# Designing a nanobody against a YlxR family protein

The target is a YlxR family protein from Bacillota.

Target sequence: MKKPVVRTCIACRQEKEKKQMLRIVRDKDGNIKLDFTGKASGRGAYICDDPACIEKCVRHKLIGRALNAPVSDEVYEYIAKEYAKSKN

Starting nanobody, numbered sequentially along the chain: DVQLVESGGGLVQAGGSLGLSCAASGTISNTDDMGWYRQAPGKQREMVATSINEDYSDYADSAKGRFTISRDNAKNTVYLQMNSLKPEDTAVYYCNYEKYLGLFRRPNYWGQGTQVTVSS

Backbone model:
Amino acid sequence: MKKPVVRTCIACRQEKEKKQMLRIVRDKDGNIKLDFTGKASGRGAYICDDPACIEKCVRHKLIGRALNAPVSDEVYEYIAKEYAKSKN
Amino acid sequence: DVQLVESGGGLVQAGGSLGLSCAASGTISNTDDMGWYRQAPGKQREMVATSINEDYSDYADSAKGRFTISRDNAKNTVYLQMNSLKPEDTAVYYCNYEKYLGLFRRPNYWGQGTQVTVSS
């Protein structure tokens, strides 16, 4: 039996199965977006599928630190909205 | 509720170093914020350093390069290492813990403070 793939959350620093996480990727053009496929090219950061982790990520602007890239407030608002929609 | 106990304050000469610690009575989490604030006589309480999680921290401009915050969640403790101290760093230092309990529910807990005095 294969071991599940794990990643570390940038907010809470816990390791969890990749399937339990949201992936944020910076593509080759520098655009920051949610990668629902897990297959988008680029450096990725992972956040738990957990409102505490999402809120902390948005409040402290953690994506820019994790990807070493500037990330606009609009991207954080988009991520928060997309997360909220995914729970409805 | 979380109770916080600071220790490590005292008198030190300018240029010296001092390490502060703050032990929390409850379990702390990387989803919670912990930090150090200070208040000098006649001044408002100001942020010195915030530990966002075990990897990320923020510092006031006055602390950058001289102070280091760290946390040890297994020991429910946050630390502030202060180097190259100046008389301007003289203040009561307070530990702060901001717990995430949900949307719009982030209560703050404060320690009683520990005095740091830096003599010239």

Every structure and binding effect here is a computed prediction, and none was measured.

## T31D+N53Q

What happens with an acid at nanobody position 31 and a longer amide at 53? Computed binding goes down sharply. In the starting sequence, our first template, T31 in CDR1 rests against target A52, while N53 in CDR2 meets target R13 and hydrogen-bonds to the backbone of I10 and A11. The edited design cannot be placed reliably, and neither edit can be singled out.

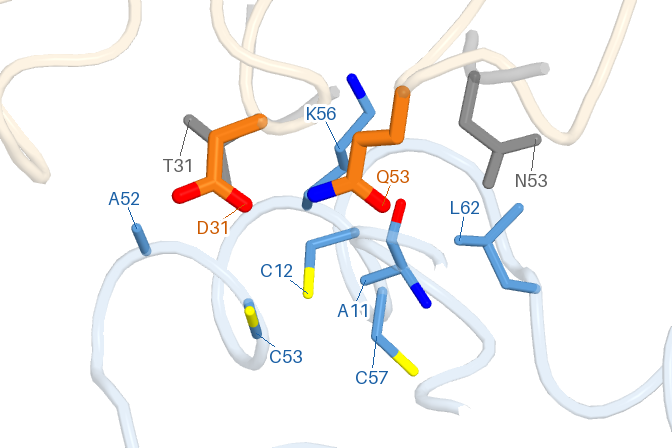
T31D+N53Q laid onto the template's pose near target A11, C12, A52 and K56, with old side chains gray, new ones orange and target residues blue. Dashes in these pictures mark polar contacts in a single prediction; the description keeps to bonds found in a majority of the models.

## T31I+N108Q

How do isoleucine at 31 and glutamine at 108 fare? Computed binding goes up sharply, and both edits enter the template. Where T31 touches only target A52, I31 also reaches C53 and K56 and hydrogen-bonds to K56 through its backbone. Nanobody R106 gains contact with target R59. Position 108 in CDR3 makes no lasting contact either way, so fuller nonpolar packing at 31 is the likelier cause, though the edits are not separated.

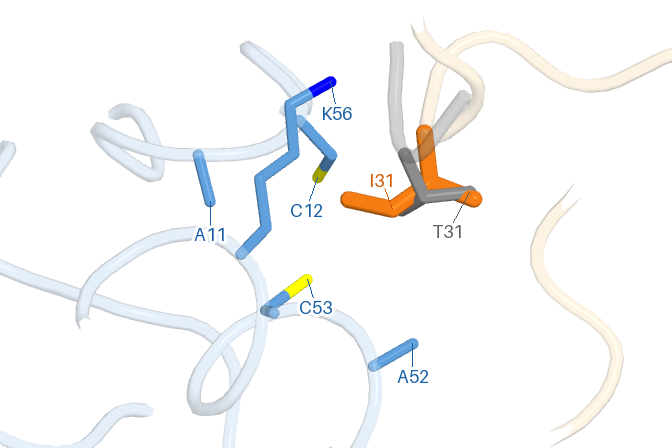
T31I beside target C12, A52, C53 and K56.

## D32S

Can serine stand in for this CDR1 aspartate? Computed binding goes down, so D32 stays. Both residues only graze target K56, and the contacts do not explain the loss.

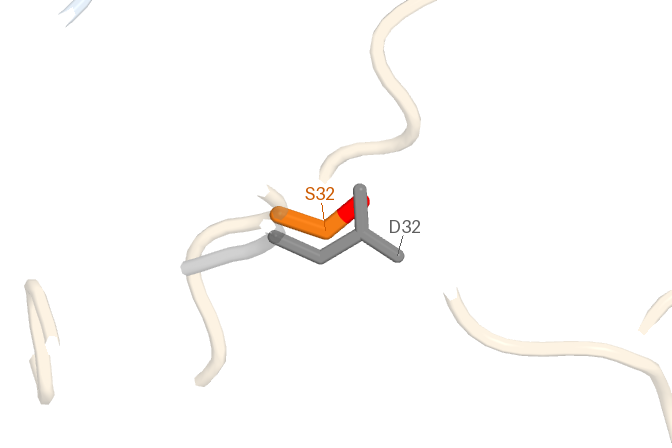
D32S, with no target residue near enough to draw.

## I31V

What does trimming one carbon from I31 do? It sends computed binding down. Valine keeps target A52 and the backbone hydrogen bond to K56, but loses the packing against C53 and K56. Nanobody I52 also loses target L62. Isoleucine's extra reach appears useful, and it stays.

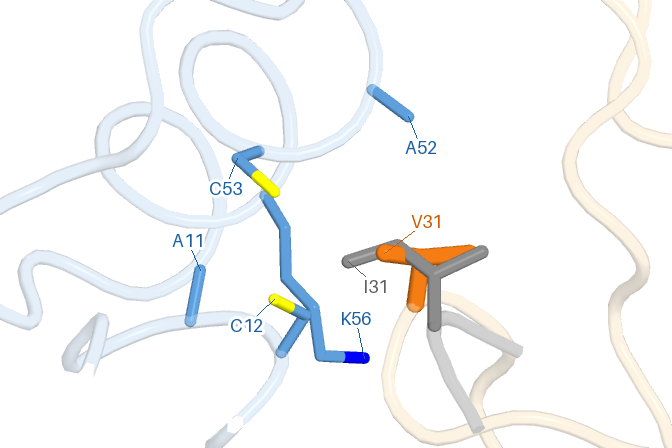
I31V near target A52, C53 and K56.

## D32N

What if D32 keeps its shape but loses its charge? Computed binding holds about level, and the template is unchanged. Asparagine brushes target K56 just as aspartate does, and framework R71 no longer sits close to that like-charged lysine. A negative charge at 32 seems dispensable.

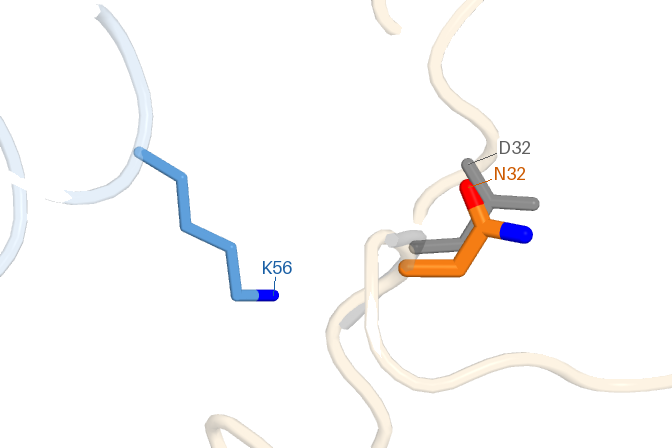
D32N beside target K56.

## I31F

How does an aromatic ring do at 31? Computed binding goes down, and I31 remains. Phenylalanine keeps target A52, C53 and the backbone hydrogen bond, and adds C12, but no longer lies against K56. New contacts from nanobody L103 to target P51 and E55 do not compensate. As with valine, lost packing along the lysine may matter.

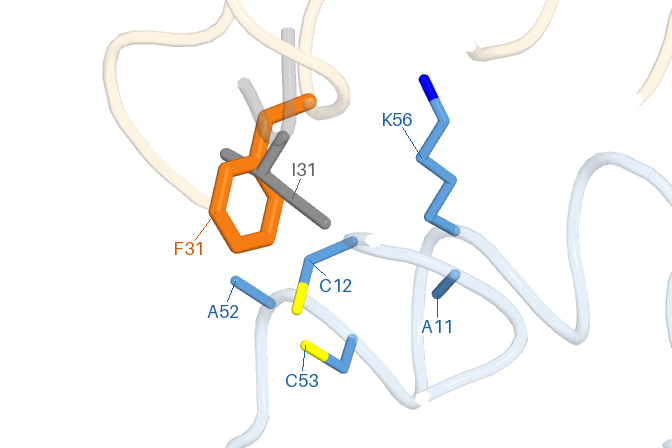
I31F among target C12, A52, C53 and K56.

## I52E

What comes of putting an acid at CDR2 position 52? Computed binding drops steeply, and the edit is discarded. I52 nestles against target K56, H60 and L62, with a backbone hydrogen bond to K56. Glutamate yields no dependable model of the complex. Despite the positive lysine nearby, this spot probably needs nonpolar contact.

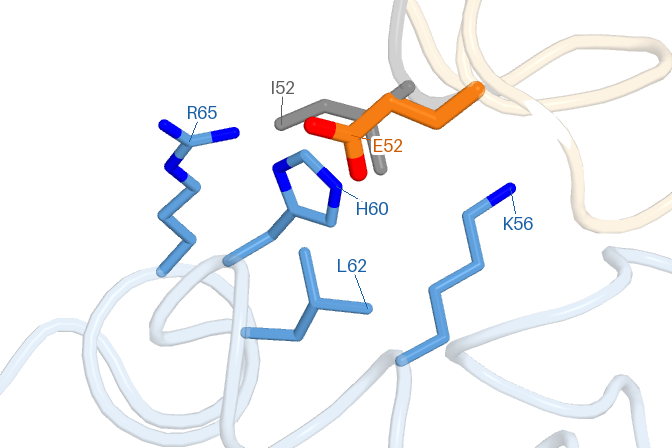
I52E near target K56, H60, L62 and R65.

## Y56R

What does arginine do in place of this CDR2 tyrosine? Computed binding goes up, and R56 joins the template. Like tyrosine, it lies against target L62 and R65, and it adds a hydrogen bond to the H60 backbone, though its charge is now near that of R65.

Nanobody Y100 also gains packing with target K56 and R59 and a hydrogen bond to H60. Meanwhile, nanobody D33 loses its salt bridge to R59, I52 loses L62, and D55 stops packing against R13. The benefit may come from this wider rearrangement.

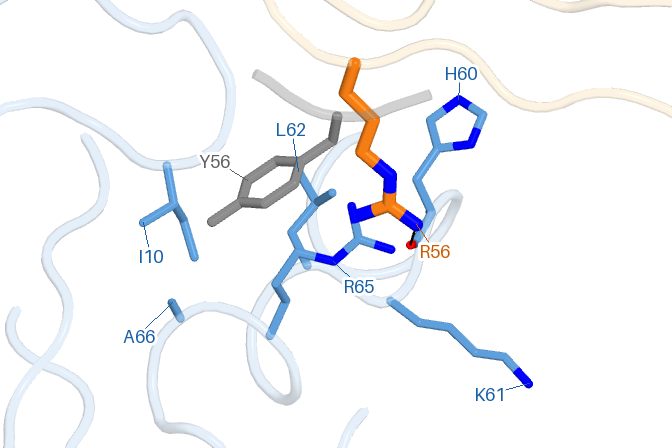
Y56R beside target H60, L62 and R65.

## R106G

What happens when CDR3 position 106 loses its side chain? Computed binding goes down, so R106 is kept. Arginine lies against target E55 and R59 and forms a salt bridge with E55, whereas glycine makes no lasting contact. Nanobody F104 also loses its backbone hydrogen bond to target E55, and nanobody R105 comes near R59. The salt bridge and packing seem worth arginine's own proximity to the positive R59.

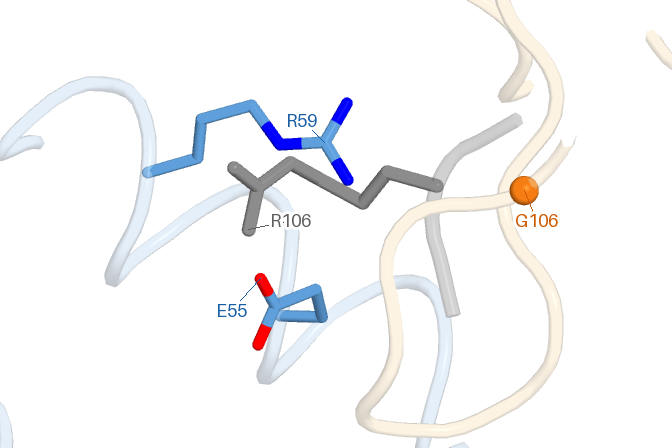
R106G near target E55 and R59.

## D33E

Does the length of this CDR1 acid matter? With glutamate, computed binding goes far down, and D33 stays. Aspartate forms a salt bridge with target K56 and both touches and hydrogen-bonds to H60. The longer acid gives no trustworthy placement, suggesting that these interactions need precise geometry as well as charge.

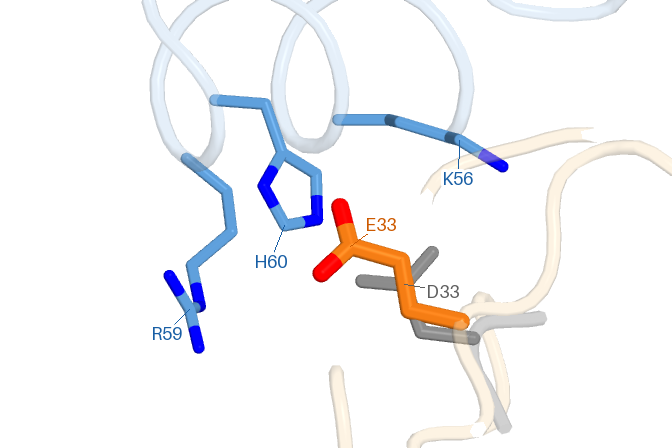
D33E laid onto the template's pose near target K56, R59 and H60.

## I52Y+G102W

How does a pair of large aromatics fare? Computed binding goes down steeply, and neither is kept. Y52 retains isoleucine's backbone hydrogen bond to target K56 and contact with H60, and adds packing against K56. In CDR3, G102 skims target P51, A52 and E55, while W102 rests against P51. These contacts do not account for the drop or show which edit causes it.

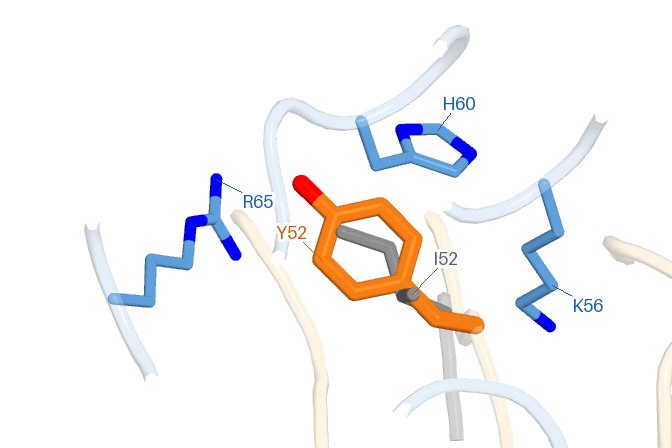
I52Y near target K56, H60 and R65.

## T50W

What does tryptophan do at CDR2 position 50? It takes computed binding sharply down, and T50 stays. Threonine makes only slight contact with target H60, and with tryptophan the complex cannot be modelled reliably. There may be no room for so large a ring.

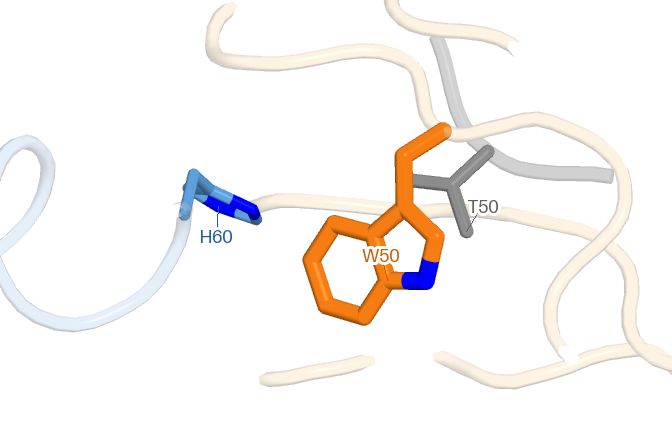
T50W beside target H60.

## F104Y

What does adding a hydroxyl to this CDR3 ring change? Computed binding goes up, and Y104 enters the template. Both residues hydrogen-bond to target E55 through their backbone. No new contact appears for the hydroxyl, so the gain is unexplained.

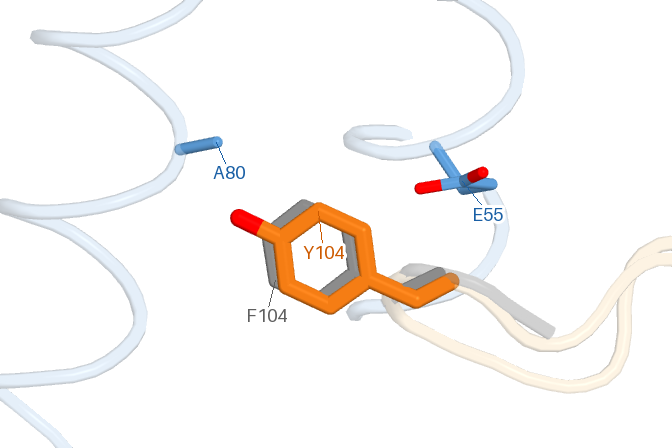
F104Y near target E55 and A80.

## I52D

How does a shorter acid do at 52? Computed binding goes down heavily, and I52 remains. Isoleucine contacts target H60 and hydrogen-bonds to K56 through its backbone, while aspartate leaves the binding arrangement uncertain. Together with the glutamate design, this suggests that negative charge is poorly tolerated here.

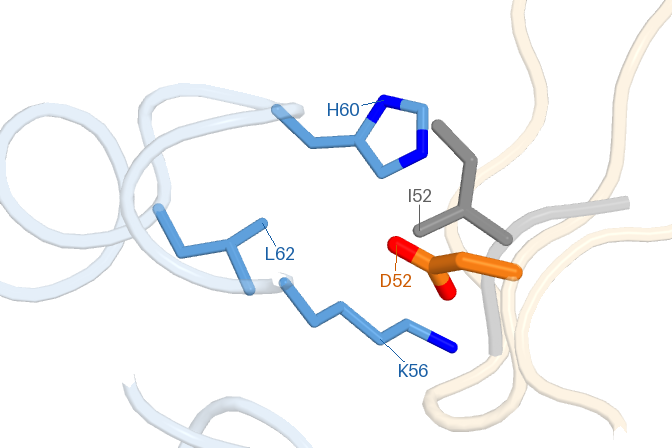
I52D laid onto the template's pose near target K56, H60 and L62.

## D33T+Y100D

What if an acid is removed at 33 and another placed at 100? Computed binding falls sharply, and the template stands. D33 engages target K56 and H60, while Y100 in CDR3 spreads across target A52, E55, K56 and R59 and hydrogen-bonds to H60. The new design has no reliable placement. Losing either the salt bridge or the broad ring could be responsible.

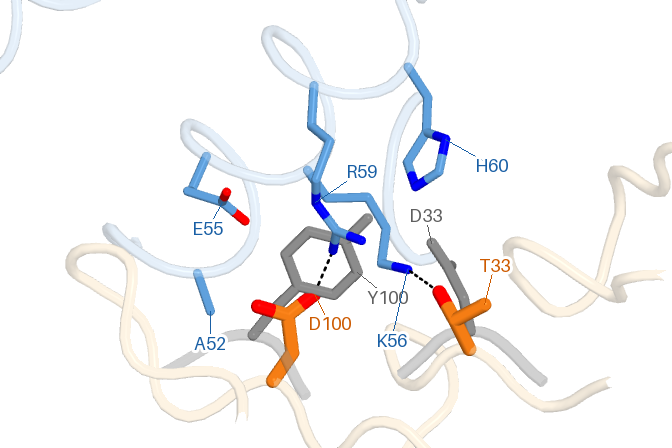
D33T+Y100D near target A52, E55, K56, R59 and H60.

## D55K+R56L

What follows from lysine at 55 and leucine at 56 in CDR2? Computed binding goes down, and both edits are dropped. Nanobody K55 touches target R13 but cannot form the salt bridge that D55 makes. L56 keeps the contact with target R65 and removes the like-charge pairing. The lost salt bridge is a plausible cause, though neither edit is tested alone.

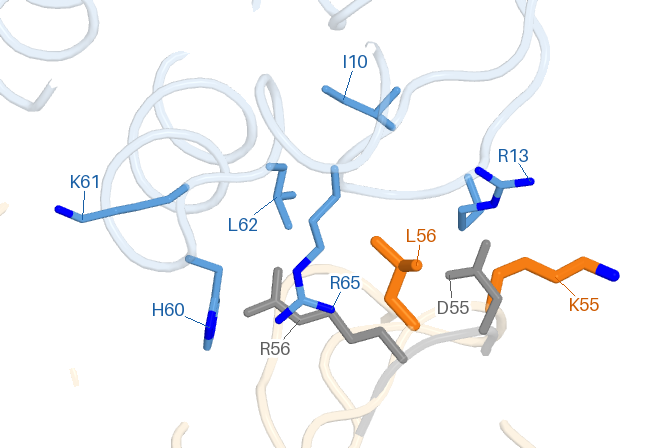
D55K+R56L near target R13, H60, L62 and R65.

## D32P+D55E

How do proline at 32 and a longer acid at 55 compare with the template? Computed binding goes down, so both aspartates stay. Nanobody E55 preserves the salt bridge to target R13. P32 turns a glancing contact with target K56 into a backbone hydrogen bond, but neighboring I31 loses its packing there. Proline may reshape CDR1, although either edit could be at fault.

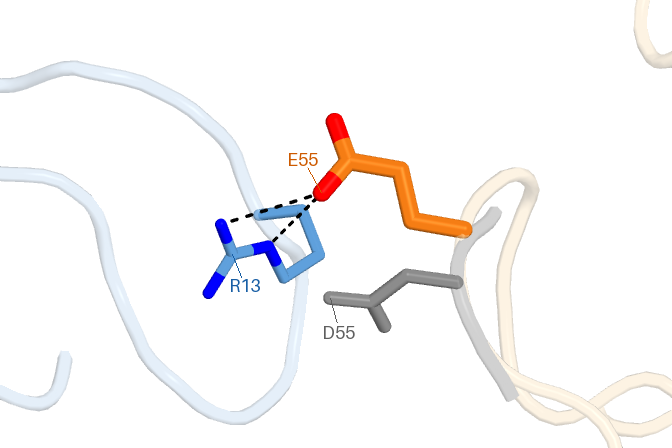
D55E beside target R13.

## I31F with R56 and Y104 present

How does phenylalanine at 31 fare in the current template? Computed binding goes down sharply, and I31 stays. Isoleucine here contacts target C12, A52, C53 and K56 and keeps its backbone hydrogen bond, whereas phenylalanine gives no credible placement. The ring seems a poor fit in both templates, with a larger penalty in this one.

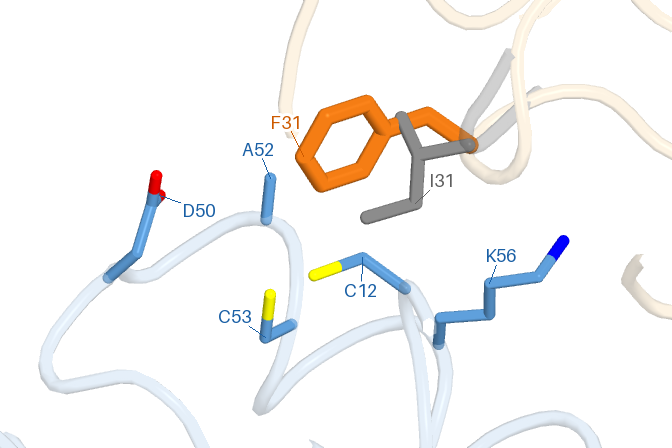
I31F near target C12, A52, C53 and K56.

## What the target wants

The best design carries T31I+Y56R+F104Y+N108Q. Its computed binding is far above that of the start, and its interface is predicted with confidence.

Final sequence: DVQLVESGGGLVQAGGSLGLSCAASGTISNIDDMGWYRQAPGKQREMVATSINEDRSDYADSAKGRFTISRDNAKNTVYLQMNSLKPEDTAVYYCNYEKYLGLYRRPQYWGQGTQVTVSS

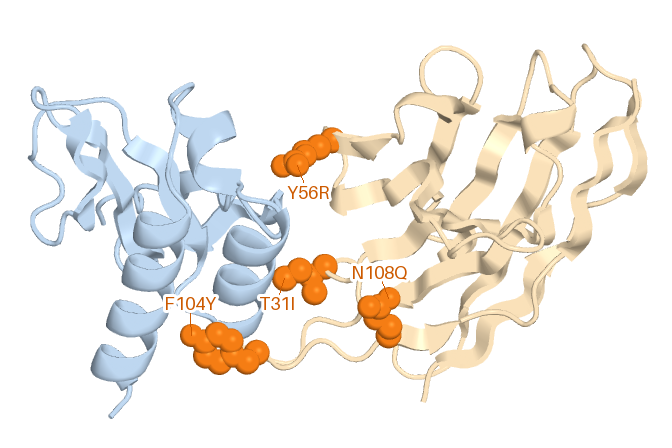
The final complex, with the target pale blue, the nanobody pale orange and side chains that differ from the start as orange spheres.

The predictions favor a close fit around the target's helical surface at A52, E55, K56, R59 and H60. Nanobody position 31 does best with isoleucine, which reaches target C12, A52, C53 and K56, while valine and phenylalanine both fall behind. Position 33 favors a short acid facing target K56 and H60, and 52 favors isoleucine over either acid.

In CDR3, Y100 covers much of this surface, and R106 supplies a positive partner for target E55. Tyrosine is preferred to phenylalanine at 104. Nanobody E98 pairs with target R59 and L103 meets target I54 and A84, though neither is varied. In CDR2, the predictions support keeping an acid at 55 opposite target R13, and arginine at 56 despite the nearby target R65.

The models argue against lengthening D33, stripping R106, or placing serine at 32, tryptophan at 50 or an acid at 52. On this positively charged surface, they favor side chains of the right shape and reach, with acids only where they meet a partner precisely.